# Side-chain swaps in a minibinder against a phenazine biosynthesis protein

The starting design was a 93-residue minibinder that rested two helices against its target, a phenazine biosynthesis protein, mainly over a patch of loops. All structures and outcomes described here are computational predictions, untested by experiment.

Target sequence: MDYIVVDAFTRTPLEGNPVAVFLVDVPLPAERMQRIAREMNLSEVVFVMPPKQGGDVHVRIFTPVNELPFAGHPLLGTAVALRHVKAQDRFVFETGMGLVPFDVRSDAPGEAYVTMQQPIPTWTRFDRAERLLEALGVEASMLPVEAYRNGPRHVFVTLPDASALSDVHPDHRALAEFEDMSAMCLAPAGDHWRCRMFSPAYGVVEDAATGSAAGPIAIHLARHGLISWGEPLHLLQGVEIKRPSHMHALVYGSAHGIEAVEVSGHGVVVARGRLGV

Starting design: DEDDEELLEKFAEKMRRLSRRFMRYLKRARRNGDDPKQTEQAVKRLFKFFIIEAKNVFEDFAEKAKGNDELRERMRALAKRPIAEMFLDVRRN

Predicted starting complex, target first:
């Protein structure tokens, strides 16, 4: 089984968030796809299959432990991989959250800048904020602790600065009591924001780039007056695990309603392989 | 009444804790700053965070005082000094 490895949200190999993209002609049983994802042991892997709902391809996304209906860096990496083999500048992916369009601009072989349209998230206050802060080992959140869902569920804890963010050393056993979510710590850092993602529930200790959270972070910051609606947001993730990843988010709309969510970044092909199954 | 005064005291204590915490954040930002312009930006952002959290604390307690305009006005009065002191600290430095 042939696959392409892309480092997503970076133009520099060995940075960003790696994803393995499997190009399959015939649908596999879900149990087999899950076992392959476990074997690869990356944050996520993607299986690309023939379309069946009017898109260009059908995609399924797996963590080592479960399937997700939508994710950020795996789909960005898929667009990079497909651009590399198809010479096509626009894709519509059939996902568990519906049709998702991607615009891809390639500046060199195996390197691309990808813009994706993401589902508009819903959000709520997070009822277990005190327990979460305790598990993260943090004193307080600078903004209300809120949960955002656009497929995965992301819970945001905001810290006063990048130093406080780097000092987070979560109790991962305590974090494991939280189901179907990621814990994301955010902090301002000059002209950009830093973030870190921890999620036993999604099978990852710390993620290098959590693209599905980028739009929700922009909405969260705009809702609480830290950025303007329509203001581009630059997010830097993965610094503490030595895989710096650059995500860009742009949210169209206002406090009265969100019209569109765009997330963009670079990706670079770093490997090709064949899985002997 | 006694329930009103207890609520006011809890609010005042929460505001005092909030102010002390943010004074620590401001002190760290000033100590660690390499560039005066970046330090000023960080300090102003910390003040914005302080105002957001202070507003949320007020709103939480104001909901508990729903229908009691006198009590809510007393809460506003209690919040004035810590907010003014923080503003002056940020502006001066």
């Amino acid at each position: 089984m042939d696959y392409i490895v892309v480092d997503a949200f970076t133009r520099t190999p060995l940075e960003g968030n790696p994803v393995a993209v499997f190009l399959v002609d015939v649908p596999l049983p879900a149990e087999r796809m899950q076992r392959i994802a476990r074997e690869m042991n990356l944050s996520e892997v993607v299986f690309v299959m023939p379309p069946k709902q009017g898109g260009d391809v059908h995609v399924r996304i797996f963590t080592p432990v479960n399937e997700l209906p939508f994710a950020g860096h795996p789909l960005l990496g898929t667009a990079v991989a497909l651009r590399h083999v198809k010479a096509q500048d626009r894709f519509v992916f059939e996902t568990g959250m519906g049709l998702v369009p991607f615009d891809v601009r390639s500046d060199a072989p195996g390197e691309a800048y990808v813009t994706m349209q993401q589902p508009i998230p819903t959000w709520t206050r997070f009822d277990r904020a005190e327990r979460l802060l305790e598990a993260l080992g943090v004193e307080a959140s600078m903004l209300p602790v809120e949960a955002y869902r656009n497929g995965p569920r992301h819970v945001f804890v905001t810290l006063p600065d990048a130093s406080a963010l780097s000092d987070v050393h979560p109790d991962h056993r305590a974090l494991a009591e939280f189901e179907d979510m990621s814990a994301m710590c955010l902090a301002p850092a000059g002209d950009h924001w830093r973030c870190r993602m921890f999620s036993p529930a999604y099978g990852v200790v710390e993620d290098a780039a959590t693209g599905s959270a980028a739009g929700p972070i922009a909405i969260h910051l705009a809702r609480h007056g830290l950025i303007s609606w329509g203001e581009p947001l630059h997010l830097l993730q993965g610094v503490e695990i030595k895989r710096p990843s650059h995500m860009h988010a742009l949210v169209y709309g206002s406090a009265h309603g969100i019209e569109a969510v765009e997330v963009s970044g670079h990706g670079v092909v770093v490997a090709r392989g064949r899985l002997g199954v | 009444d006694e329930d009103d005064e207890e609520l006011l005291e809890k609010f005042a204590e929460k505001m005092r804790r909030l102010s002390r915490r943010f004074m620590r954040y401001l002190k760290r930002a000033r100590r660690n700053g390499d560039d005066p312009k970046q330090t000023e930006q960080a300090v102003k952002r910390l003040f914005k965070f302080f105002i957001i959290e202070a507003k949320n604390v007020f709103e939480d307690f104001a909901e508990k005082a729903k229908g009691n305009d006198e009590l809510r006005e007393r809460m506003r009065a209690l919040a004035k000094r810590p907010i003014a002191e923080m503003f002056l600290d940020v502006r001066r430095n």

On binder helix 1, R21, F22 and Y25 lay against target E139, A140, M142 and P160, while R24 and R28 formed salt bridges with target E139 and D161, respectively. On helix 2, F49 sat among target M142, L143, T158, P188, W193 and L226, with R45, L46 and I52 touching the edges of the patch. Each trial altered the working design, meaning the best so far, and was compared with it. All swaps are in the binder.

## Trial 1: R21Y/F49W

R21 had lain against target E139 and A140, and F49 in the largely nonpolar patch around target M142. The pair was expected to reduce affinity greatly. No reliable binding pose emerged. Tryptophan may have been too bulky, but the tyrosine could also have been responsible.

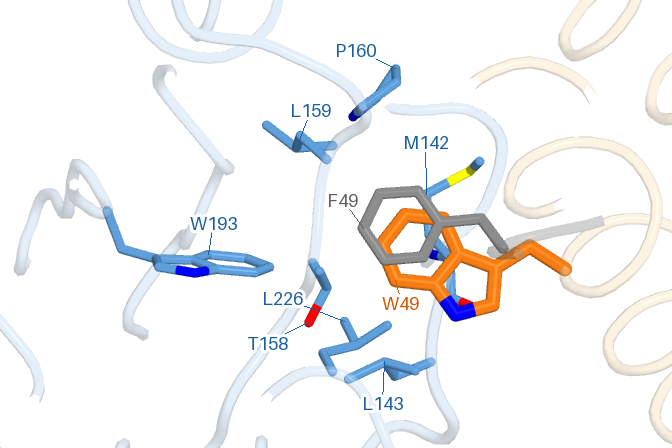
F49W near target M142, L143, W193 and L226, with the old side chain in gray, the new one in orange and target residues in blue. In every panel, a dashed line is a polar contact in that particular model; the description keeps to bonds found in a majority of the models.

## Trial 2: L46V/E53K

On helix 2, L46 had touched target P160, while E53 only grazed target S141 and M142. A large reduction in affinity was expected. V46 made no lasting contact, K53 met M142 and hydrogen-bonded to the S141 backbone, and binder F49 lost target W193. Weaker nonpolar packing may have outweighed the new bond, though neither swap was tested alone.

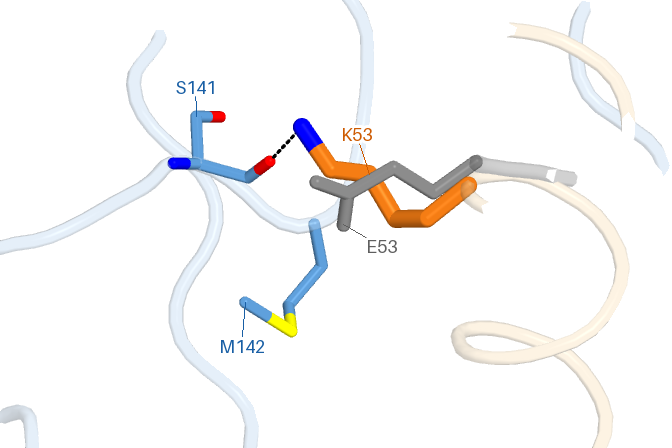
E53K beside target S141 and M142.

## Trial 3: F49S

The F49 ring had reached from target M142 and L143 across to W193 and L226. Serine was expected to reduce affinity sharply. The binder could no longer be placed with confidence, probably because a small polar side chain left this patch unfilled.

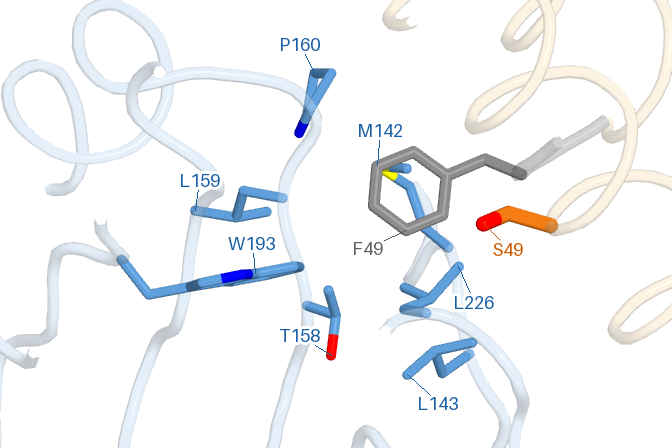
F49S among target M142, L143, T158, W193 and L226.

## Trial 4: K27R/Q41A

Neither K27 on helix 1 nor Q41 on helix 2 had touched the target consistently. Affinity was expected to stay about the same. The replacements also stayed out of contact, which likely explained the indifference, and were not kept.

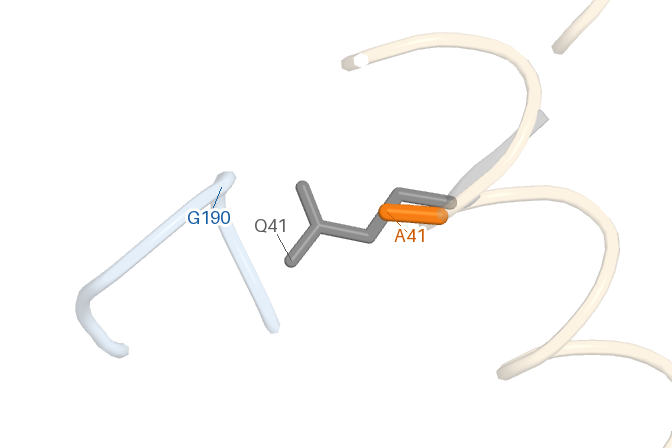
Q41A with target G190.

## Trial 5: Y25A

Y25 on helix 1 had rested on target M142 and P160. Trimming it to alanine was expected to reduce affinity greatly. The model found no dependable pose, suggesting that a methyl group could not replace the ring's nonpolar surface.

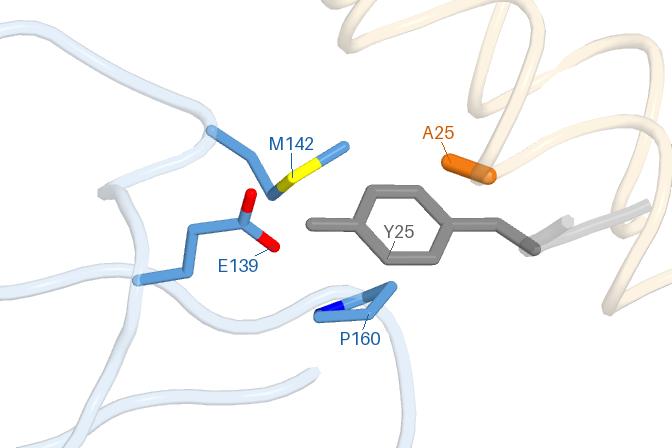
Y25A near target E139, M142 and P160.

## Trial 6: R28V/D60E

R28 on helix 1 had paired with target D161, whereas D60 on helix 2 had no regular partner. Together the swaps were expected to reduce affinity substantially. The pose became uncertain. Losing the salt bridge was a plausible cause, but was not isolated.

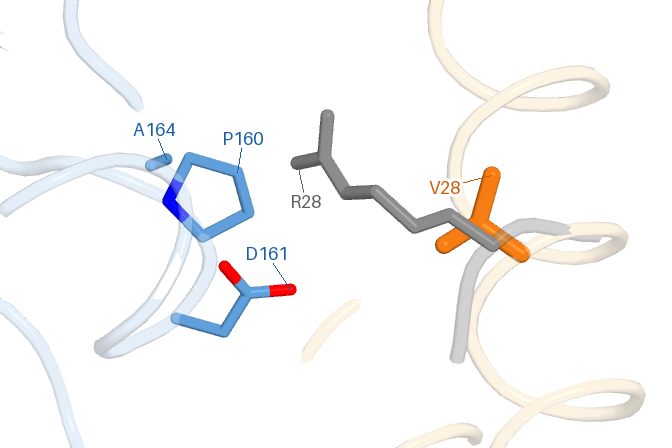
R28V near target P160, D161 and A164.

## Trial 7: E53M

E53 had only brushed target S141 and M142. Methionine was expected to enhance affinity, and this variant became the working design. M53 settled against target M142, L143 and P144, a nonpolar stretch that probably suited a flexible, uncharged side chain better than a carboxylate.

Elsewhere, binder R21 gained a salt bridge and Y25 a hydrogen bond with target E139, and I52 reached target H224. Binder R45 lost its hydrogen bond to the target G190 backbone, and L46 left P160.

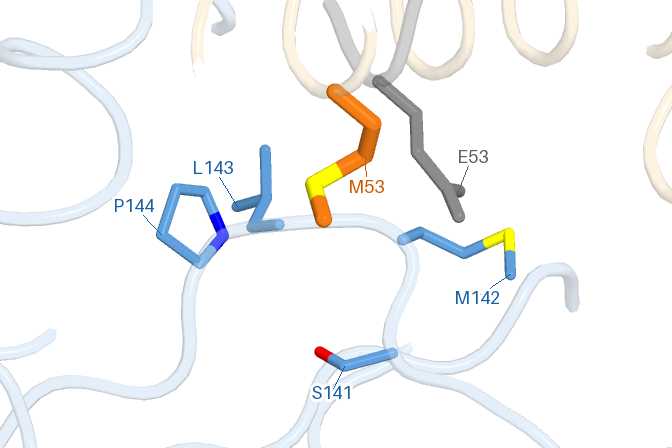
E53M alongside target S141, M142, L143 and P144.

## Trial 8: F49T/I52N

F49 had occupied the nonpolar patch, and I52, a helical turn away, had touched target L143, P144 and H224. The expected result was a steep reduction in affinity. No convincing pose remained. Both swaps put polar groups against nonpolar surface, so either could have contributed.

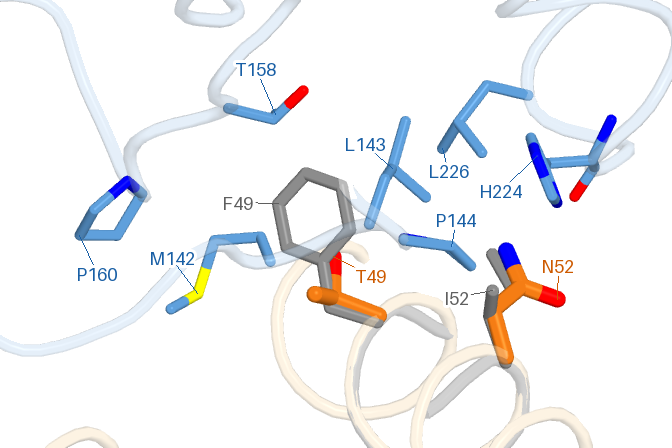
F49T/I52N laid onto the earlier design's pose, near target M142, L143, P144, H224 and L226.

## Trial 9: F49M

F49 had contacted target M142, L143, T158, P188, W193 and L226. Methionine was expected to leave affinity essentially unchanged, and F49 stayed. M49 retained only M142, W193 and L226, but binder R45 and K48 picked up packing against W193 and L226, respectively, and R28 paired with target D161. With such adjustments, a sizeable nonpolar side chain apparently sufficed without a ring.

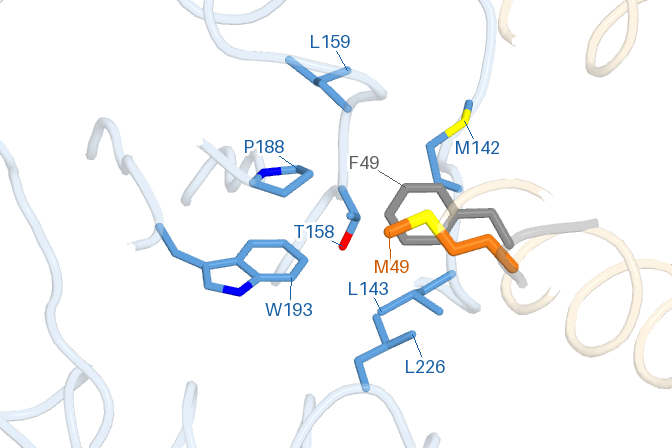
F49M among target M142, L143, W193 and L226.

## Trial 10: R21Q

R21 had formed a salt bridge with target E139 and lain against A140. Little change in affinity was expected, and the swap was not adopted. Q21 still rested on E139, although binder Y25 lost its hydrogen bond there. Both polar interactions therefore seemed dispensable.

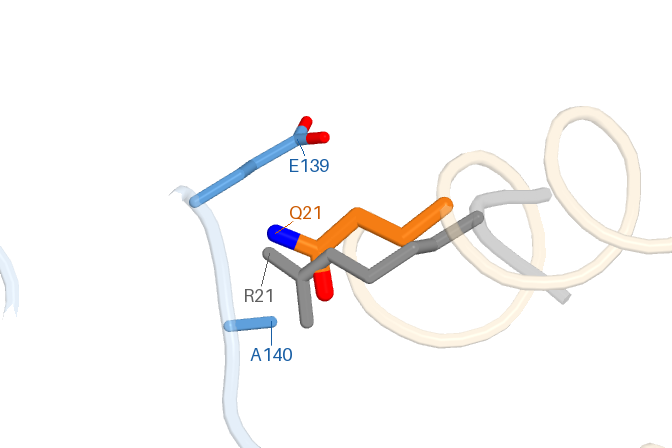
R21Q beside target E139 and A140.

## Trial 11: M53D

M53 had covered target M142, L143 and P144. Aspartate was expected to reduce affinity greatly. D53 merely skimmed target S141, and binder R21 and Y25 lost their polar links to target E139, as did N56 to target R125. A short, charged side chain probably could not cover this nonpolar stretch.

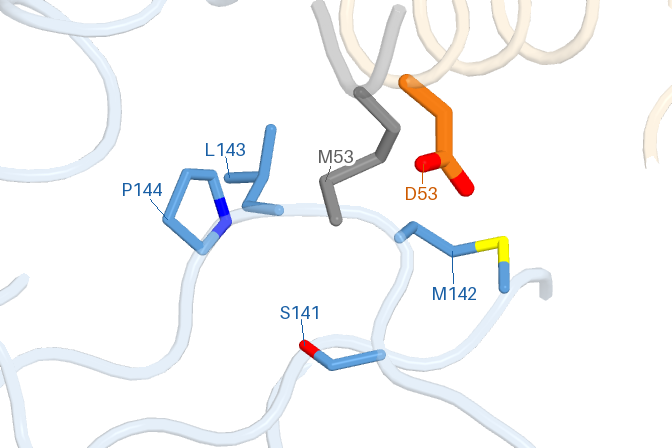
M53D alongside target S141, M142, L143 and P144.

## Trial 12: R21L

R21 had contacted target A140 and paired with E139. With leucine, affinity was expected to be reduced. L21 touched only E139, while binder F22 lost target M142 and I52 lost target H224. Because glutamine had been tolerated, this disturbed packing was a likelier cause than the missing charge.

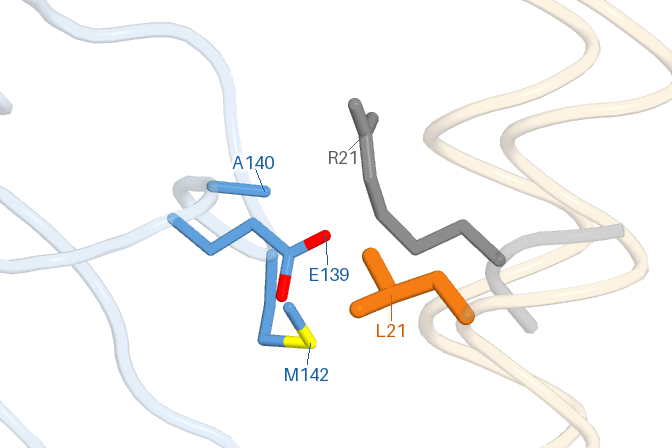
R21L near target E139, A140 and M142.

## Trial 13: I52F

I52 had sat against target L143, P144 and H224. A large reduction in affinity was expected from phenylalanine. F52 kept L143 and P144 and traded H224 for M142, while binder M53 lost L143 and R21 lost target A140. The ring may have crowded its neighbour and shifted the fit.

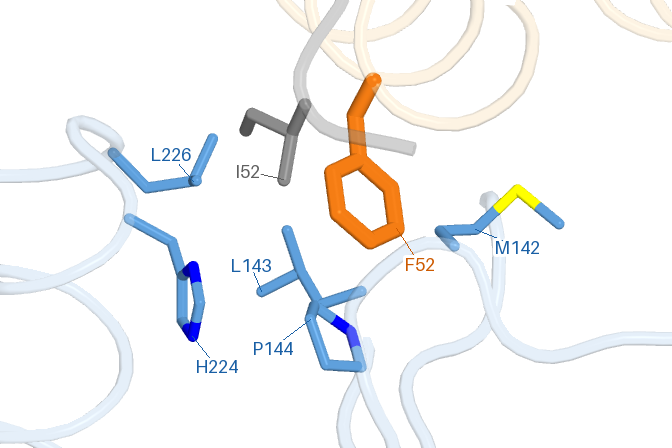
I52F near target M142, L143, P144 and H224.

## Trial 14: D60R

D60 had made only glancing contact with target R125. Reversing its charge was expected to make little difference to affinity, and D60 was retained. R60 lay against R125 despite their like charges, and binder N56 lost its hydrogen bond to that residue. Added packing may have offset these costs.

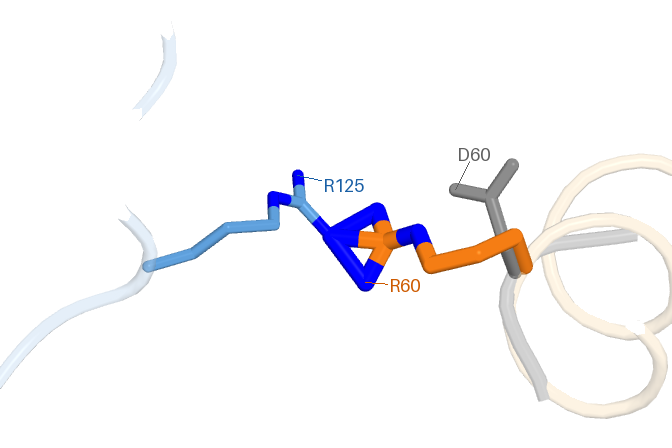
D60R beside target R125.

## Trial 15: R21I/N56D

R21 had engaged target E139 and A140, while N56 on helix 2 had hydrogen-bonded to target R125 and touched P144. The combination was expected to enhance affinity and became the working design. I21 lay against both E139 and A140, and D56 formed a salt bridge with R125 while keeping P144.

Binder K14 also gained a salt bridge with target E130, and R17 a hydrogen bond to the E139 backbone, although Y25 lost its bond to E139. Charge pairing and a snug isoleucine could both have helped, but their effects were not separated.

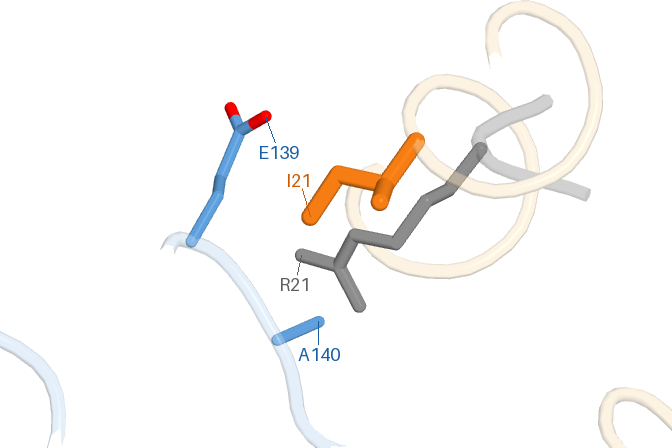
R21I beside target E139 and A140.

## Trial 16: F49R

F49 had remained against target M142, L143, T158, P188 and L226. Arginine was expected to reduce affinity drastically. No trustworthy pose was obtained, probably because burying a charge in this patch was costly.

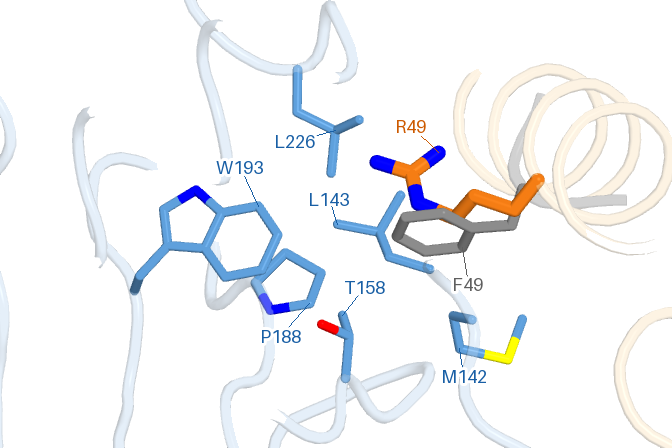
F49R among target M142, L143, T158, P188 and L226.

## Trial 17: Y25L

Y25 had spanned target M142 and P160. Leucine was expected to leave affinity about level and was not carried forward. L25 kept only M142. Considered alongside Y25A, this suggested that nonpolar bulk against M142 mattered more than the ring or its hydroxyl.

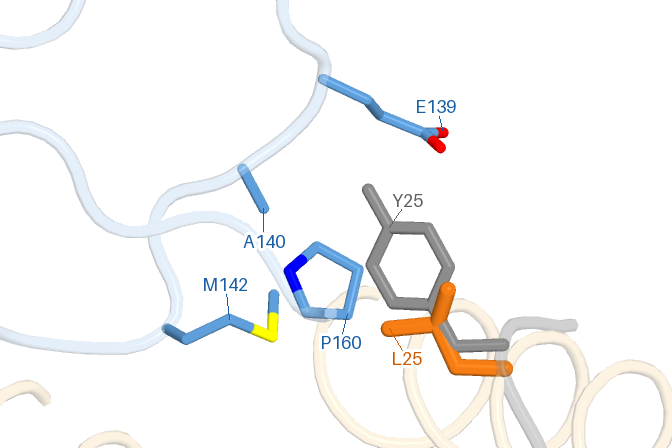
Y25L near target E139, A140, M142 and P160.

## The final design and what the target favors

The best design overall came from trial 15 and carried R21I/E53M/N56D. Its interface was modelled with confidence, and its affinity was expected to be greatly enhanced over the starting design.

Final design: DEDDEELLEKFAEKMRRLSRIFMRYLKRARRNGDDPKQTEQAVKRLFKFFIIMAKDVFEDFAEKAKGNDELRERMRALAKRPIAEMFLDVRRN

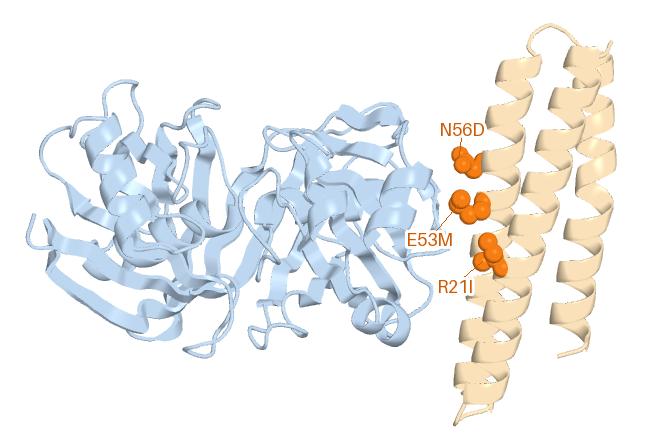
The whole final complex, with the target in pale blue, the binder in pale orange and side chains that differ from the start as orange spheres.

The predictions favored nonpolar coverage of target M142, L143, P144 and the adjoining surface, carried by binder positions 25, 49, 52 and 53 alongside F22. Position 49 suited phenylalanine or methionine, position 25 tyrosine or leucine, position 52 isoleucine, and position 53 methionine. Around this core, the best design paired binder K14, R24 and D56 with target E130, E139 and R125, respectively. Position 21 needed no charge: glutamine was tolerated, and isoleucine was favored together with D56.

The predictions argued against small polar or charged side chains at 49, alanine at 25, acidic residues at 53, phenylalanine at 52 and leucine at 21. They also suggested caution in shortening L46 or removing R28, although those swaps were tested only in pairs.